# An antibody Fv against an archaeal thioredoxin-like protein

The surface we are looking at is a helical face, where charged side chains flank a tryptophan and a methionine, together with the strand beside it. It belongs to a thioredoxin-like fold domain-containing protein from a Heimdallarchaeota archaeon, and our sequence may be just one domain of that protein.

Here is the target: MKKPKVEVFSPVGVCGCSFATWIDNVWDILMKYKDYLEIESLTSDSSRAHKLGVGGQTVVINGESIPVFLLEQTLLKLLGKTLPIGDVL

And here is the starting Fv: VH: EVQLVESGGGLVQPGGSLRLSCEASEITLSSYEMNWVRQAPGKGLEWVSIIWAGGITNYADSVKGRFTISRDNSKNTMYLQMNSLRAEDTAVYYCARLEQYSYIKFWGQGTLVTVSS VL: QSVLTQPPSVSAAPGQKVTISCSGSSSIIGKRLVSWYQQLPGTAPKLLIYDNNKRASGIPDRFSGSKSGTSATLGITGLQTGDEADYYCGTIVYSQGRTVFGGGTKLTVL

Predicted starting complex, target first:
């Protein structure tokens, strides 16, 4: 079974305070499932971001943009039977 | 063989400046969070600075306003510009690549900066 | 005054077992992944353990890591004189991008 690809797009040249809150939320979630994911960090000015039509502070899973408040729910759906019961909330 | 190689260390007087370089081989710096970590003689490891893949930076309070981290992706090289150097900045400076926001897998060999009169 | 607290030193004879502790808050140790680094005299740090309990490539299985509550532990069995080194635990404060290190533990093999 193929690990879901999670792409994390960082903004370029923004204030760190709003980015800091967002990055904390994203990575606190991703680290729970790290062994089951293929994670890549990219920038909002990358060719990949242009291809997907996404900006900074964006999480993309298997090509689809996912808002942070749905991130863990989306991961649980994708990983369902792959996870040991002890790792699921 | 994966290597991070620091250079640019040396002896400098207080108030002086140095620019450290970290050149990578066999690995790419552009998509990773790169760090400077320092170690004063006989002391522990102290984080100094990070540059995120997107170019956002942060610094330890002790160096903020005096040090600037930067990266040249075309040369696969990271830099630390150190201005207004103080005696307490004397340390070995390590280049370090953060993996998956959880651990440092690759460390350079370090370059010594000595700040004294 | 490190956020992560380690004993300053430990010692044991060759062949024995030693453990090195790393204590912190629930928000740093309890919540986050812990890594361990070995620094042999005169050398750069080297990754031993990542993600609480996973050995880095090439690290023998006599090195182990664990985490319970607000404490992480590095275990070393079958001690060898070549294990004399400083050992550091570490974790990440994501919002700052900061790697937080423990104060280090000097292991002496008698």
């Amino acid at each position: 079974m193929k690990k879901p690809k999670v792409e994390v797009f960082s903004p370029v040249g923004v204030c760190g305070c709003s980015f800091a809150t967002w990055i904390d939320n994203v990575w606190d979630i991703l680290m729970k499932y790290k062994d089951y994911l293929e994670i890549e960090s990219l920038t909002s000015d990358s060719s990949r971001a242009h291809k997907l039509g996404v900006g900074g502070q964006t999480v993309v899973i298997n090509g689809e943009s996912i808002p942070v408040f749905l991130l863990e729910q989306t991961l649980l759906k994708l990983l369902g039977k792959t996870l040991p019961i002890g790792d699921v909330l | 063989e994966v290597q991070l190689v620091e250079s640019g260390g040396g002896l400098v007087q207080p108030g002086g400046s140095l620019r450290l370089s970290c050149e990578a081989s066999e690995i790419t710096l552009s998509s990773y969070e790169m760090n400077w970590v320092r170690q004063a003689p006989g002391k522990g490891l102290e984080w100094v600075s990070i540059i995120w893949a997107g170019g956002i930076t942060n610094y330890a309070d002790s160096v903020k306003g005096r040090f600037t981290i930067s990266r040249d992706n075309s040369k696969n090289t990271m830099y630390l510009q150190m201005n207004s150097l103080r005696a307490e900045d004397t340390a070995v400076y390590y280049c370090a690549r953060l993996e998956q926001y959880s651990y440092i897998k690759f460390w350079g060999q370090g370059t010594l900066v000595t700040v004294s009169s | 005054q490190s956020v992560l607290t380690q004993p300053p030193s430990v010692s044991a004879a060759p062949g024995q077992k030693v453990t090195i502790s790393c204590s912190g808050s629930s928000s740093i140790i309890g919540k986050r992944l812990v890594s361990w680094y070995q620094q042999l005299p005169g050398t750069a740090p080297k990754l031993l353990i990542y993600d609480n309990n996973k050995r880095a490539s090439g690290i023998p299985d006599r090195f182990s890591g664990s985490k319970s509550g607000t404490s992480a532990t590095l275990g070393i069995t079958g001690l060898q004189t070549g294990d004399e080194a400083d050992y550091y635990c570490g974790t990440i404060v994501y919002s700052q991008g900061r790697t937080v290190f423990g104060g280090g533990t000097k292991l002496t093999v008698l």

Every structure and binding effect I describe is inferred by computation, and none is observed experimentally. Numbering runs sequentially along each chain, and residues labelled heavy or light belong to the antibody. We compare each variant with the baseline, the best design so far.

## The helical face

We begin in CDR-H3 with heavy p.Ser102Gly, replacing a serine that hydrogen-bonds to target Lys34. Introduced into this binder, it is predicted to impair binding. The model cannot place the variant reliably, so we have no new contacts to read. Glycine lacks the hydroxyl and loosens the backbone, and either could matter.

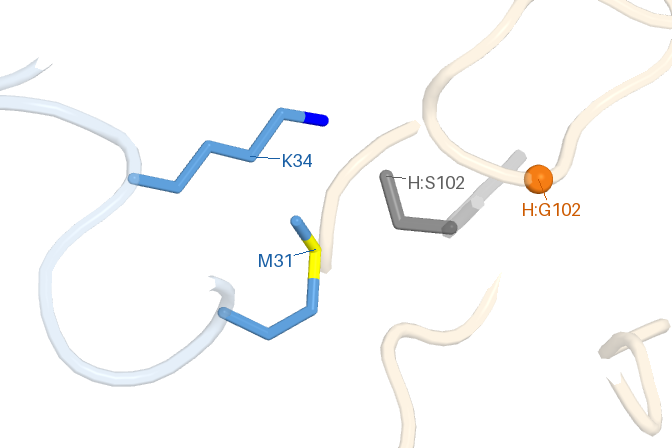
Heavy p.Ser102Gly beside target Met31 and Lys34, with the old side chain gray, the new one orange and target residues blue. Here and below, any dashes link polar atoms that lie close in one sampled model; only those that persist from model to model count as bonds in the text.

Heavy p.Ser102Glu exchanges the same Lys34 partner for an acid. We evaluate binding, and the prediction is that it suffers. The binding geometry is again uncertain. Glutamate could pair with lysine, but it may be too long here, and light Asp51 already supplies that countercharge.

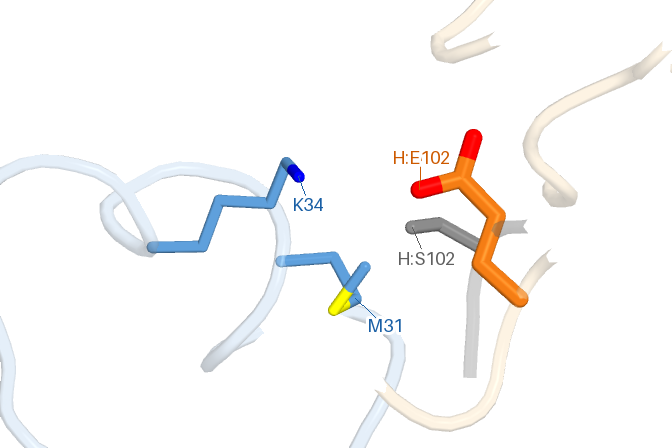
Heavy p.Ser102Glu near target Met31 and Lys34.

Now consider heavy p.Tyr103Arg + light p.Lys31Arg. The tyrosine only grazes target Lys34, while the CDR-L1 lysine rests against target Asp28. By the calculation, this variant may well bind less tightly than the baseline. No dependable complex emerges. Arginine might be unwelcome near Lys34 or fit poorly at Asp28, but we cannot separate the two replacements.

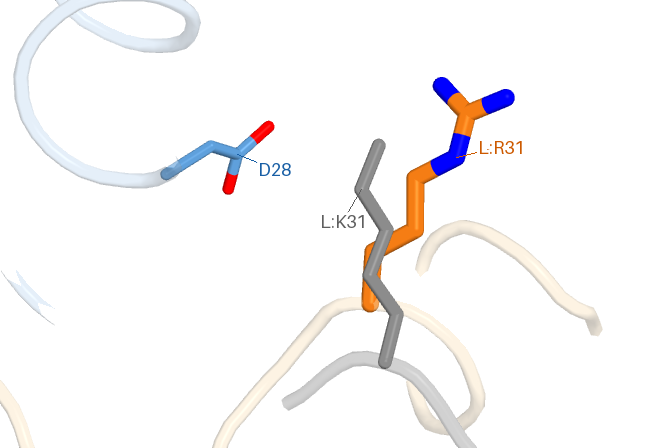
Light p.Lys31Arg beside target Asp28.

In heavy p.Trp52Ser + p.Ser102Ile, we replace a CDR-H2 tryptophan with no steady target contact, along with the serine bonded to Lys34. Introducing the pair is predicted to impair binding severely, and its placement is unresolved. Isoleucine cannot make the serine's hydrogen bond, and removing a large ring may unsettle nearby loops. Either could contribute.

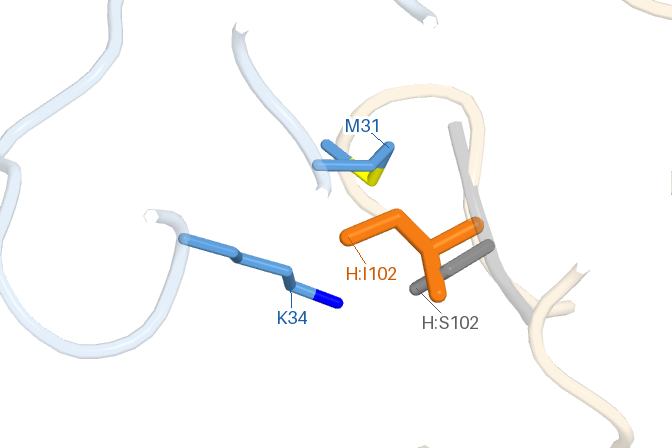
Heavy p.Ser102Ile near target Met31 and Lys34, with the variant laid onto the earlier design's pose.

Light p.Lys54Arg changes the CDR-L2 lysine that forms a salt bridge with target Asp35. In the computed evaluation, it hurts binding badly, and we get no trustworthy arrangement of the complex. The positive charge is preserved, so I suspect that arginine's broader, flatter tip does not fit where lysine's does.

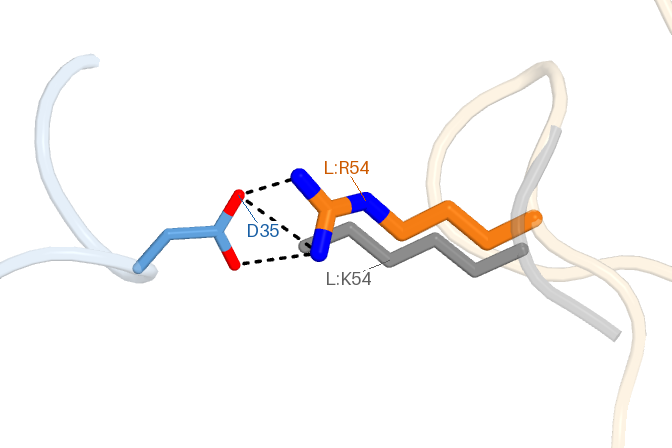
Light p.Lys54Arg beside target Asp35.

## The heavy loops and the neighbouring strand

Heavy p.Leu29Ile alters a CDR-H1 residue with no lasting target contact. Taken alone, this variant may well bind more tightly than the baseline, according to the model. Isoleucine makes no steady contact either, so contacts do not explain the gain, though branching near the backbone might shape the loop. We carry it forward as our new baseline.

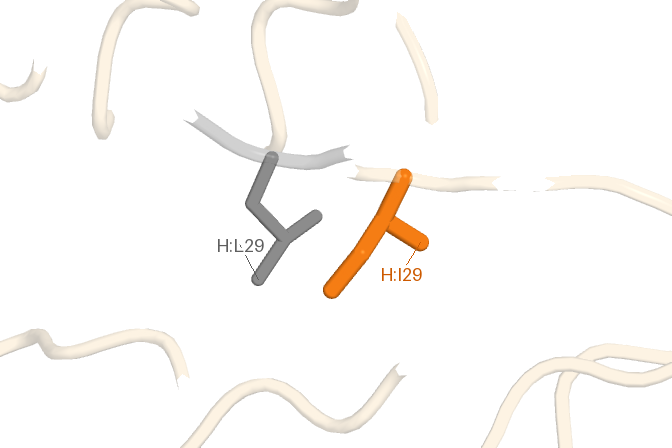
Heavy p.Leu29Ile, with no target residue close enough to draw.

Heavy p.Ile56Val shortens a CDR-H2 side chain that lies against Thr43 on the target strand. Once introduced, it has essentially no predicted effect on binding. Valine only brushes Thr43, which suggests that close contact there contributes little. We keep isoleucine.

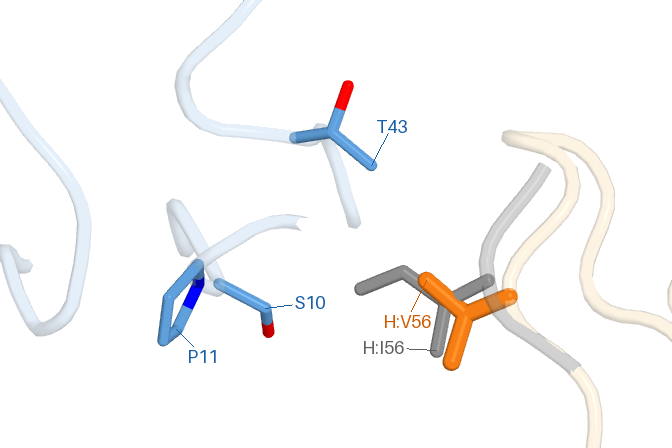
Heavy p.Ile56Val near target Ser10, Pro11 and Thr43.

Heavy p.Ile56Phe puts a ring in place of that same Thr43 neighbour. When we evaluate it, predicted binding falls, and the model settles on no reliable complex. Read together with valine, this suggests a position that tolerates a smaller aliphatic group but has trouble accommodating an aromatic one.

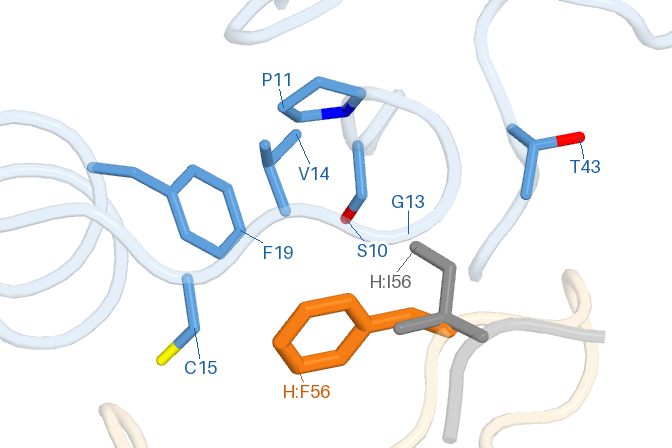
Heavy p.Ile56Phe with target Ser10, Pro11, Gly13, Val14, Cys15, Phe19 and Thr43.

Next comes heavy p.Tyr101Phe + light p.Lys54Asn. In the current baseline, the tyrosine lies against target Trp27, Met31, Ile39 and Ser41, and hydrogen-bonds to the backbone of Ile39 and Ser41. The lysine pairs with target Asp35. This variant may well bind far less tightly, the calculation tells us, and its position on the target is uncertain. It removes both a hydroxyl and a charge, plausibly costing polar links to strand and helix, but we cannot apportion the loss.

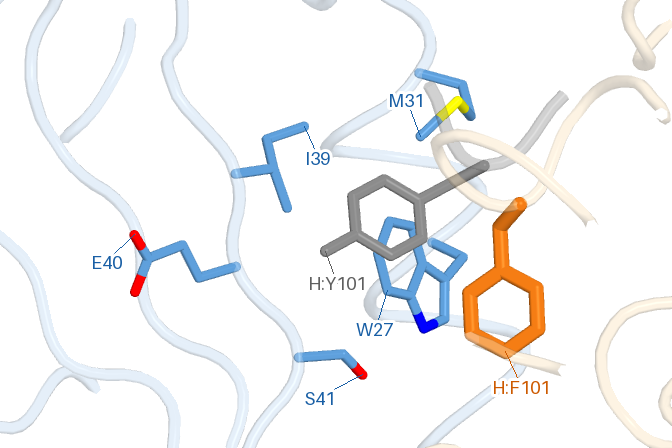
Heavy p.Tyr101Phe among target Trp27, Met31, Ile39, Glu40 and Ser41.

## The third loops of both chains

With heavy p.Ser102Lys, we return to the serine that hydrogen-bonds to target Lys34. In this binder, the replacement is expected to impair binding sharply. There is no credible placement to inspect, but a long cation beside Lys34 invites repulsion and crowding. Everything tried here is consistent with a preference for a small hydrogen-bonding side chain.

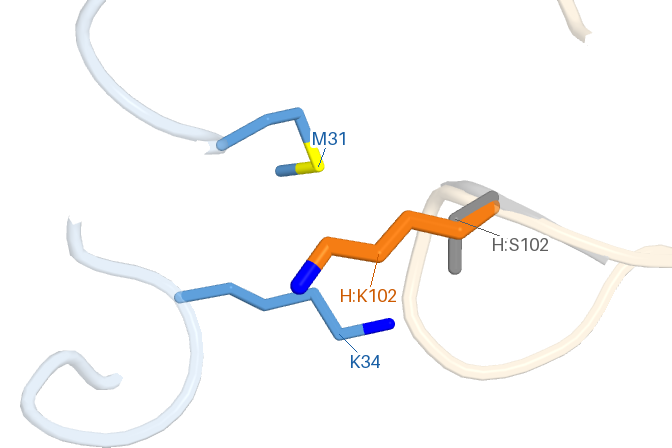
Heavy p.Ser102Lys near target Met31 and Lys34, with the variant laid onto the earlier design's pose.

Light p.Gly97Pro replaces a CDR-L3 glycine that has no steady hold on the target. The computed evaluation says it helps binding. Proline makes no steady contact itself, while elsewhere heavy Trp52 switches from resting against target Ser41 to hydrogen-bonding with it. A stiffer loop is a possible explanation, though the contacts do not establish it. The proline joins our baseline.

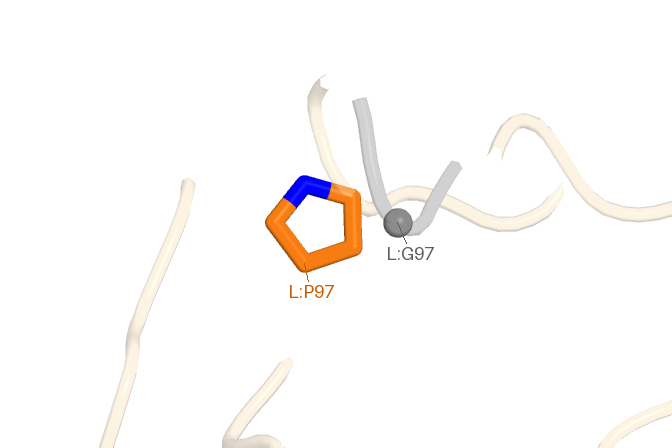
Light p.Gly97Pro, with no target residue near enough to show.

Heavy p.Tyr101Asn replaces the tyrosine that spans target Trp27 and Met31 on the helix and Ile39 and Ser41 on the strand. On its own, this variant may well bind less tightly than the baseline in our model. Asparagine retains only the Trp27 contact, and a new hydrogen bond from heavy Gln100 to target Asp35 does not make up the difference. The shorter side chain probably cannot reach the strand backbone.

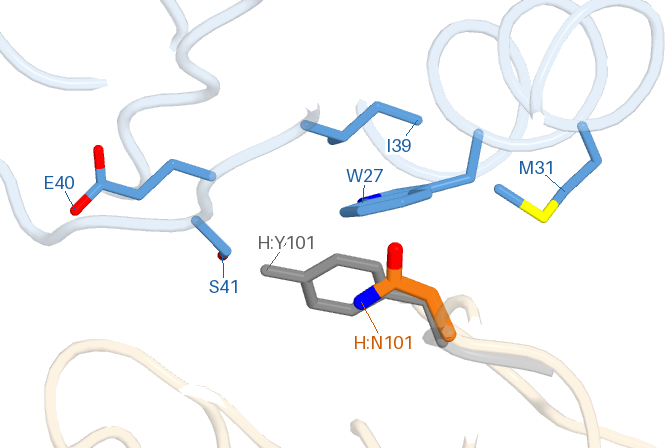
Heavy p.Tyr101Asn with target Trp27, Met31, Ile39, Glu40 and Ser41.

## Around the methionine and along the strand

Light p.Leu33Phe enlarges a CDR-L1 residue that sits against target Met31. Introduced here, it is predicted to impair binding. Yet phenylalanine touches both Met31 and Lys34, while heavy Trp52 settles against target Ser41 and heavy Gly54 gains a backbone-to-backbone hydrogen bond with it. Those added contacts do not explain the decline; perhaps the rigid ring fits less comfortably than leucine.

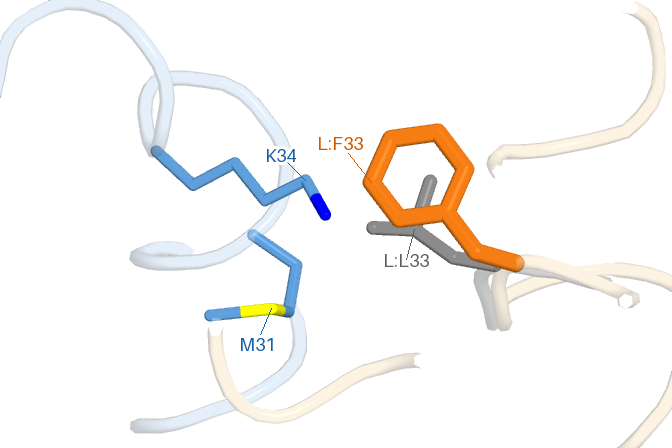
Light p.Leu33Phe beside target Met31 and Lys34.

Heavy p.Ser31Asn + p.Thr57Ile changes residues in CDR-H1 and CDR-H2, neither in steady contact with the target. We evaluate the pair, and it is predicted to help binding. The new residues make no steady contact either, but their surroundings shift. Heavy Ile56 leaves target Thr43 for Ser41 and Leu42, heavy Trp52 trades its Ser41 hydrogen bond for packing, and light Ser95 loses a backbone hydrogen bond to target Asp24. CDR-H2 may sit better along the strand, although neither replacement can take individual credit. Both enter the baseline.

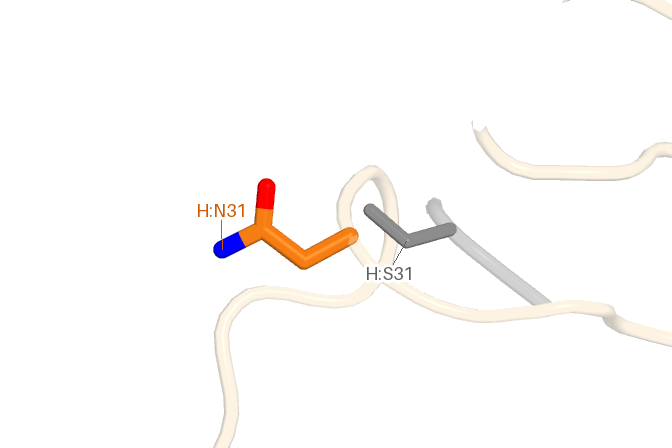
Heavy p.Ser31Asn, with no target residue within drawing range.

Light p.Leu33Val shortens the leucine, which now touches both target Met31 and Lys34. Taken alone, this variant may well bind far less tightly than the baseline, by our prediction. Valine keeps no steady target contact, and heavy Tyr101 loses its contact with target Glu40. With valine apparently too short and phenylalanine perhaps too bulky, leucine seems to have the reach and shape for this spot.

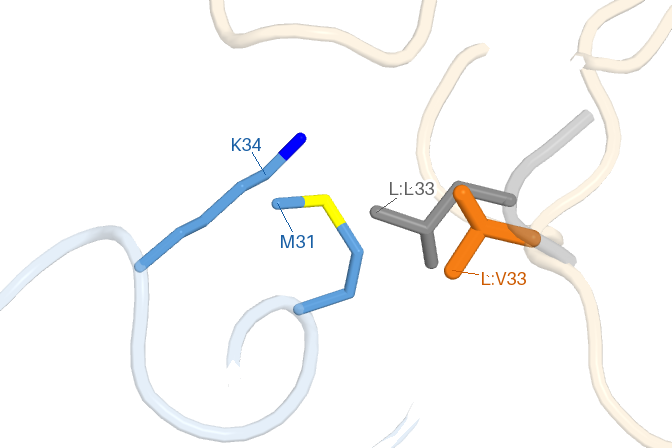
Light p.Leu33Val near target Met31 and Lys34.

## What this surface asks of a binder

The best design carries heavy p.Leu29Ile + p.Ser31Asn + p.Thr57Ile and light p.Gly97Pro. It is predicted to bind far better than the starting Fv, and its interface is modelled with confidence.

Here is its sequence: VH: EVQLVESGGGLVQPGGSLRLSCEASEITISNYEMNWVRQAPGKGLEWVSIIWAGGIINYADSVKGRFTISRDNSKNTMYLQMNSLRAEDTAVYYCARLEQYSYIKFWGQGTLVTVSS VL: QSVLTQPPSVSAAPGQKVTISCSGSSSIIGKRLVSWYQQLPGTAPKLLIYDNNKRASGIPDRFSGSKSGTSATLGITGLQTGDEADYYCGTIVYSQPRTVFGGGTKLTVL

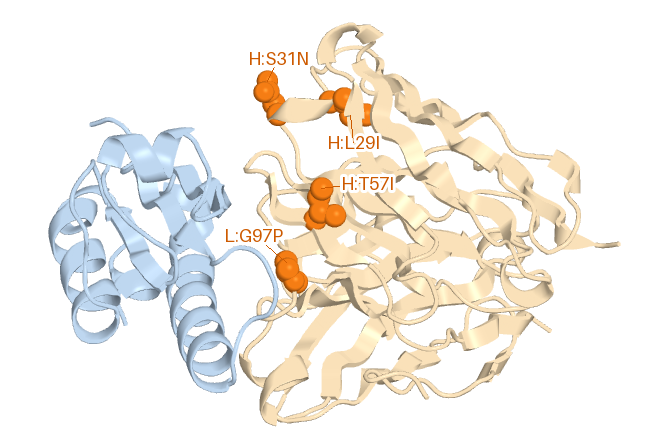
The whole final complex, with the target pale blue, the binder pale orange and side chains that differ from the start as orange spheres.

None of the retained replacements touches the target steadily. The predictions therefore favor keeping the contact residues and tuning the loops around them.

At the centre, they favor tyrosine at heavy 101, reaching from target Trp27 to the backbone of Ile39 and Ser41, and leucine at light 33 against Met31 and Lys34. Target Lys34 takes a small hydroxyl from heavy Ser102, a hydrogen bond from heavy Gln100 and a salt bridge from light Asp51. The target's acids meet basic residues: light Lys54 at Asp35, light Arg32 at Asp24 and Asp28, and light Lys31 against Asp28.

Along the strand, the predictions favor a modest aliphatic side chain at heavy 56, with heavy Trp52 against Ser41 and the heavy Gly54 backbone bonded to that of Thr43. Light Tyr94 and Ser95 cover target Trp27 and Ala20, though neither is varied here.

They disfavor glycine or a long charged side chain at heavy 102, asparagine at heavy 101, phenylalanine at heavy 56, and valine or phenylalanine at light 33. Even arginine for light Lys54 is strongly disfavored, so on this surface a matching charge appears to need a matching shape.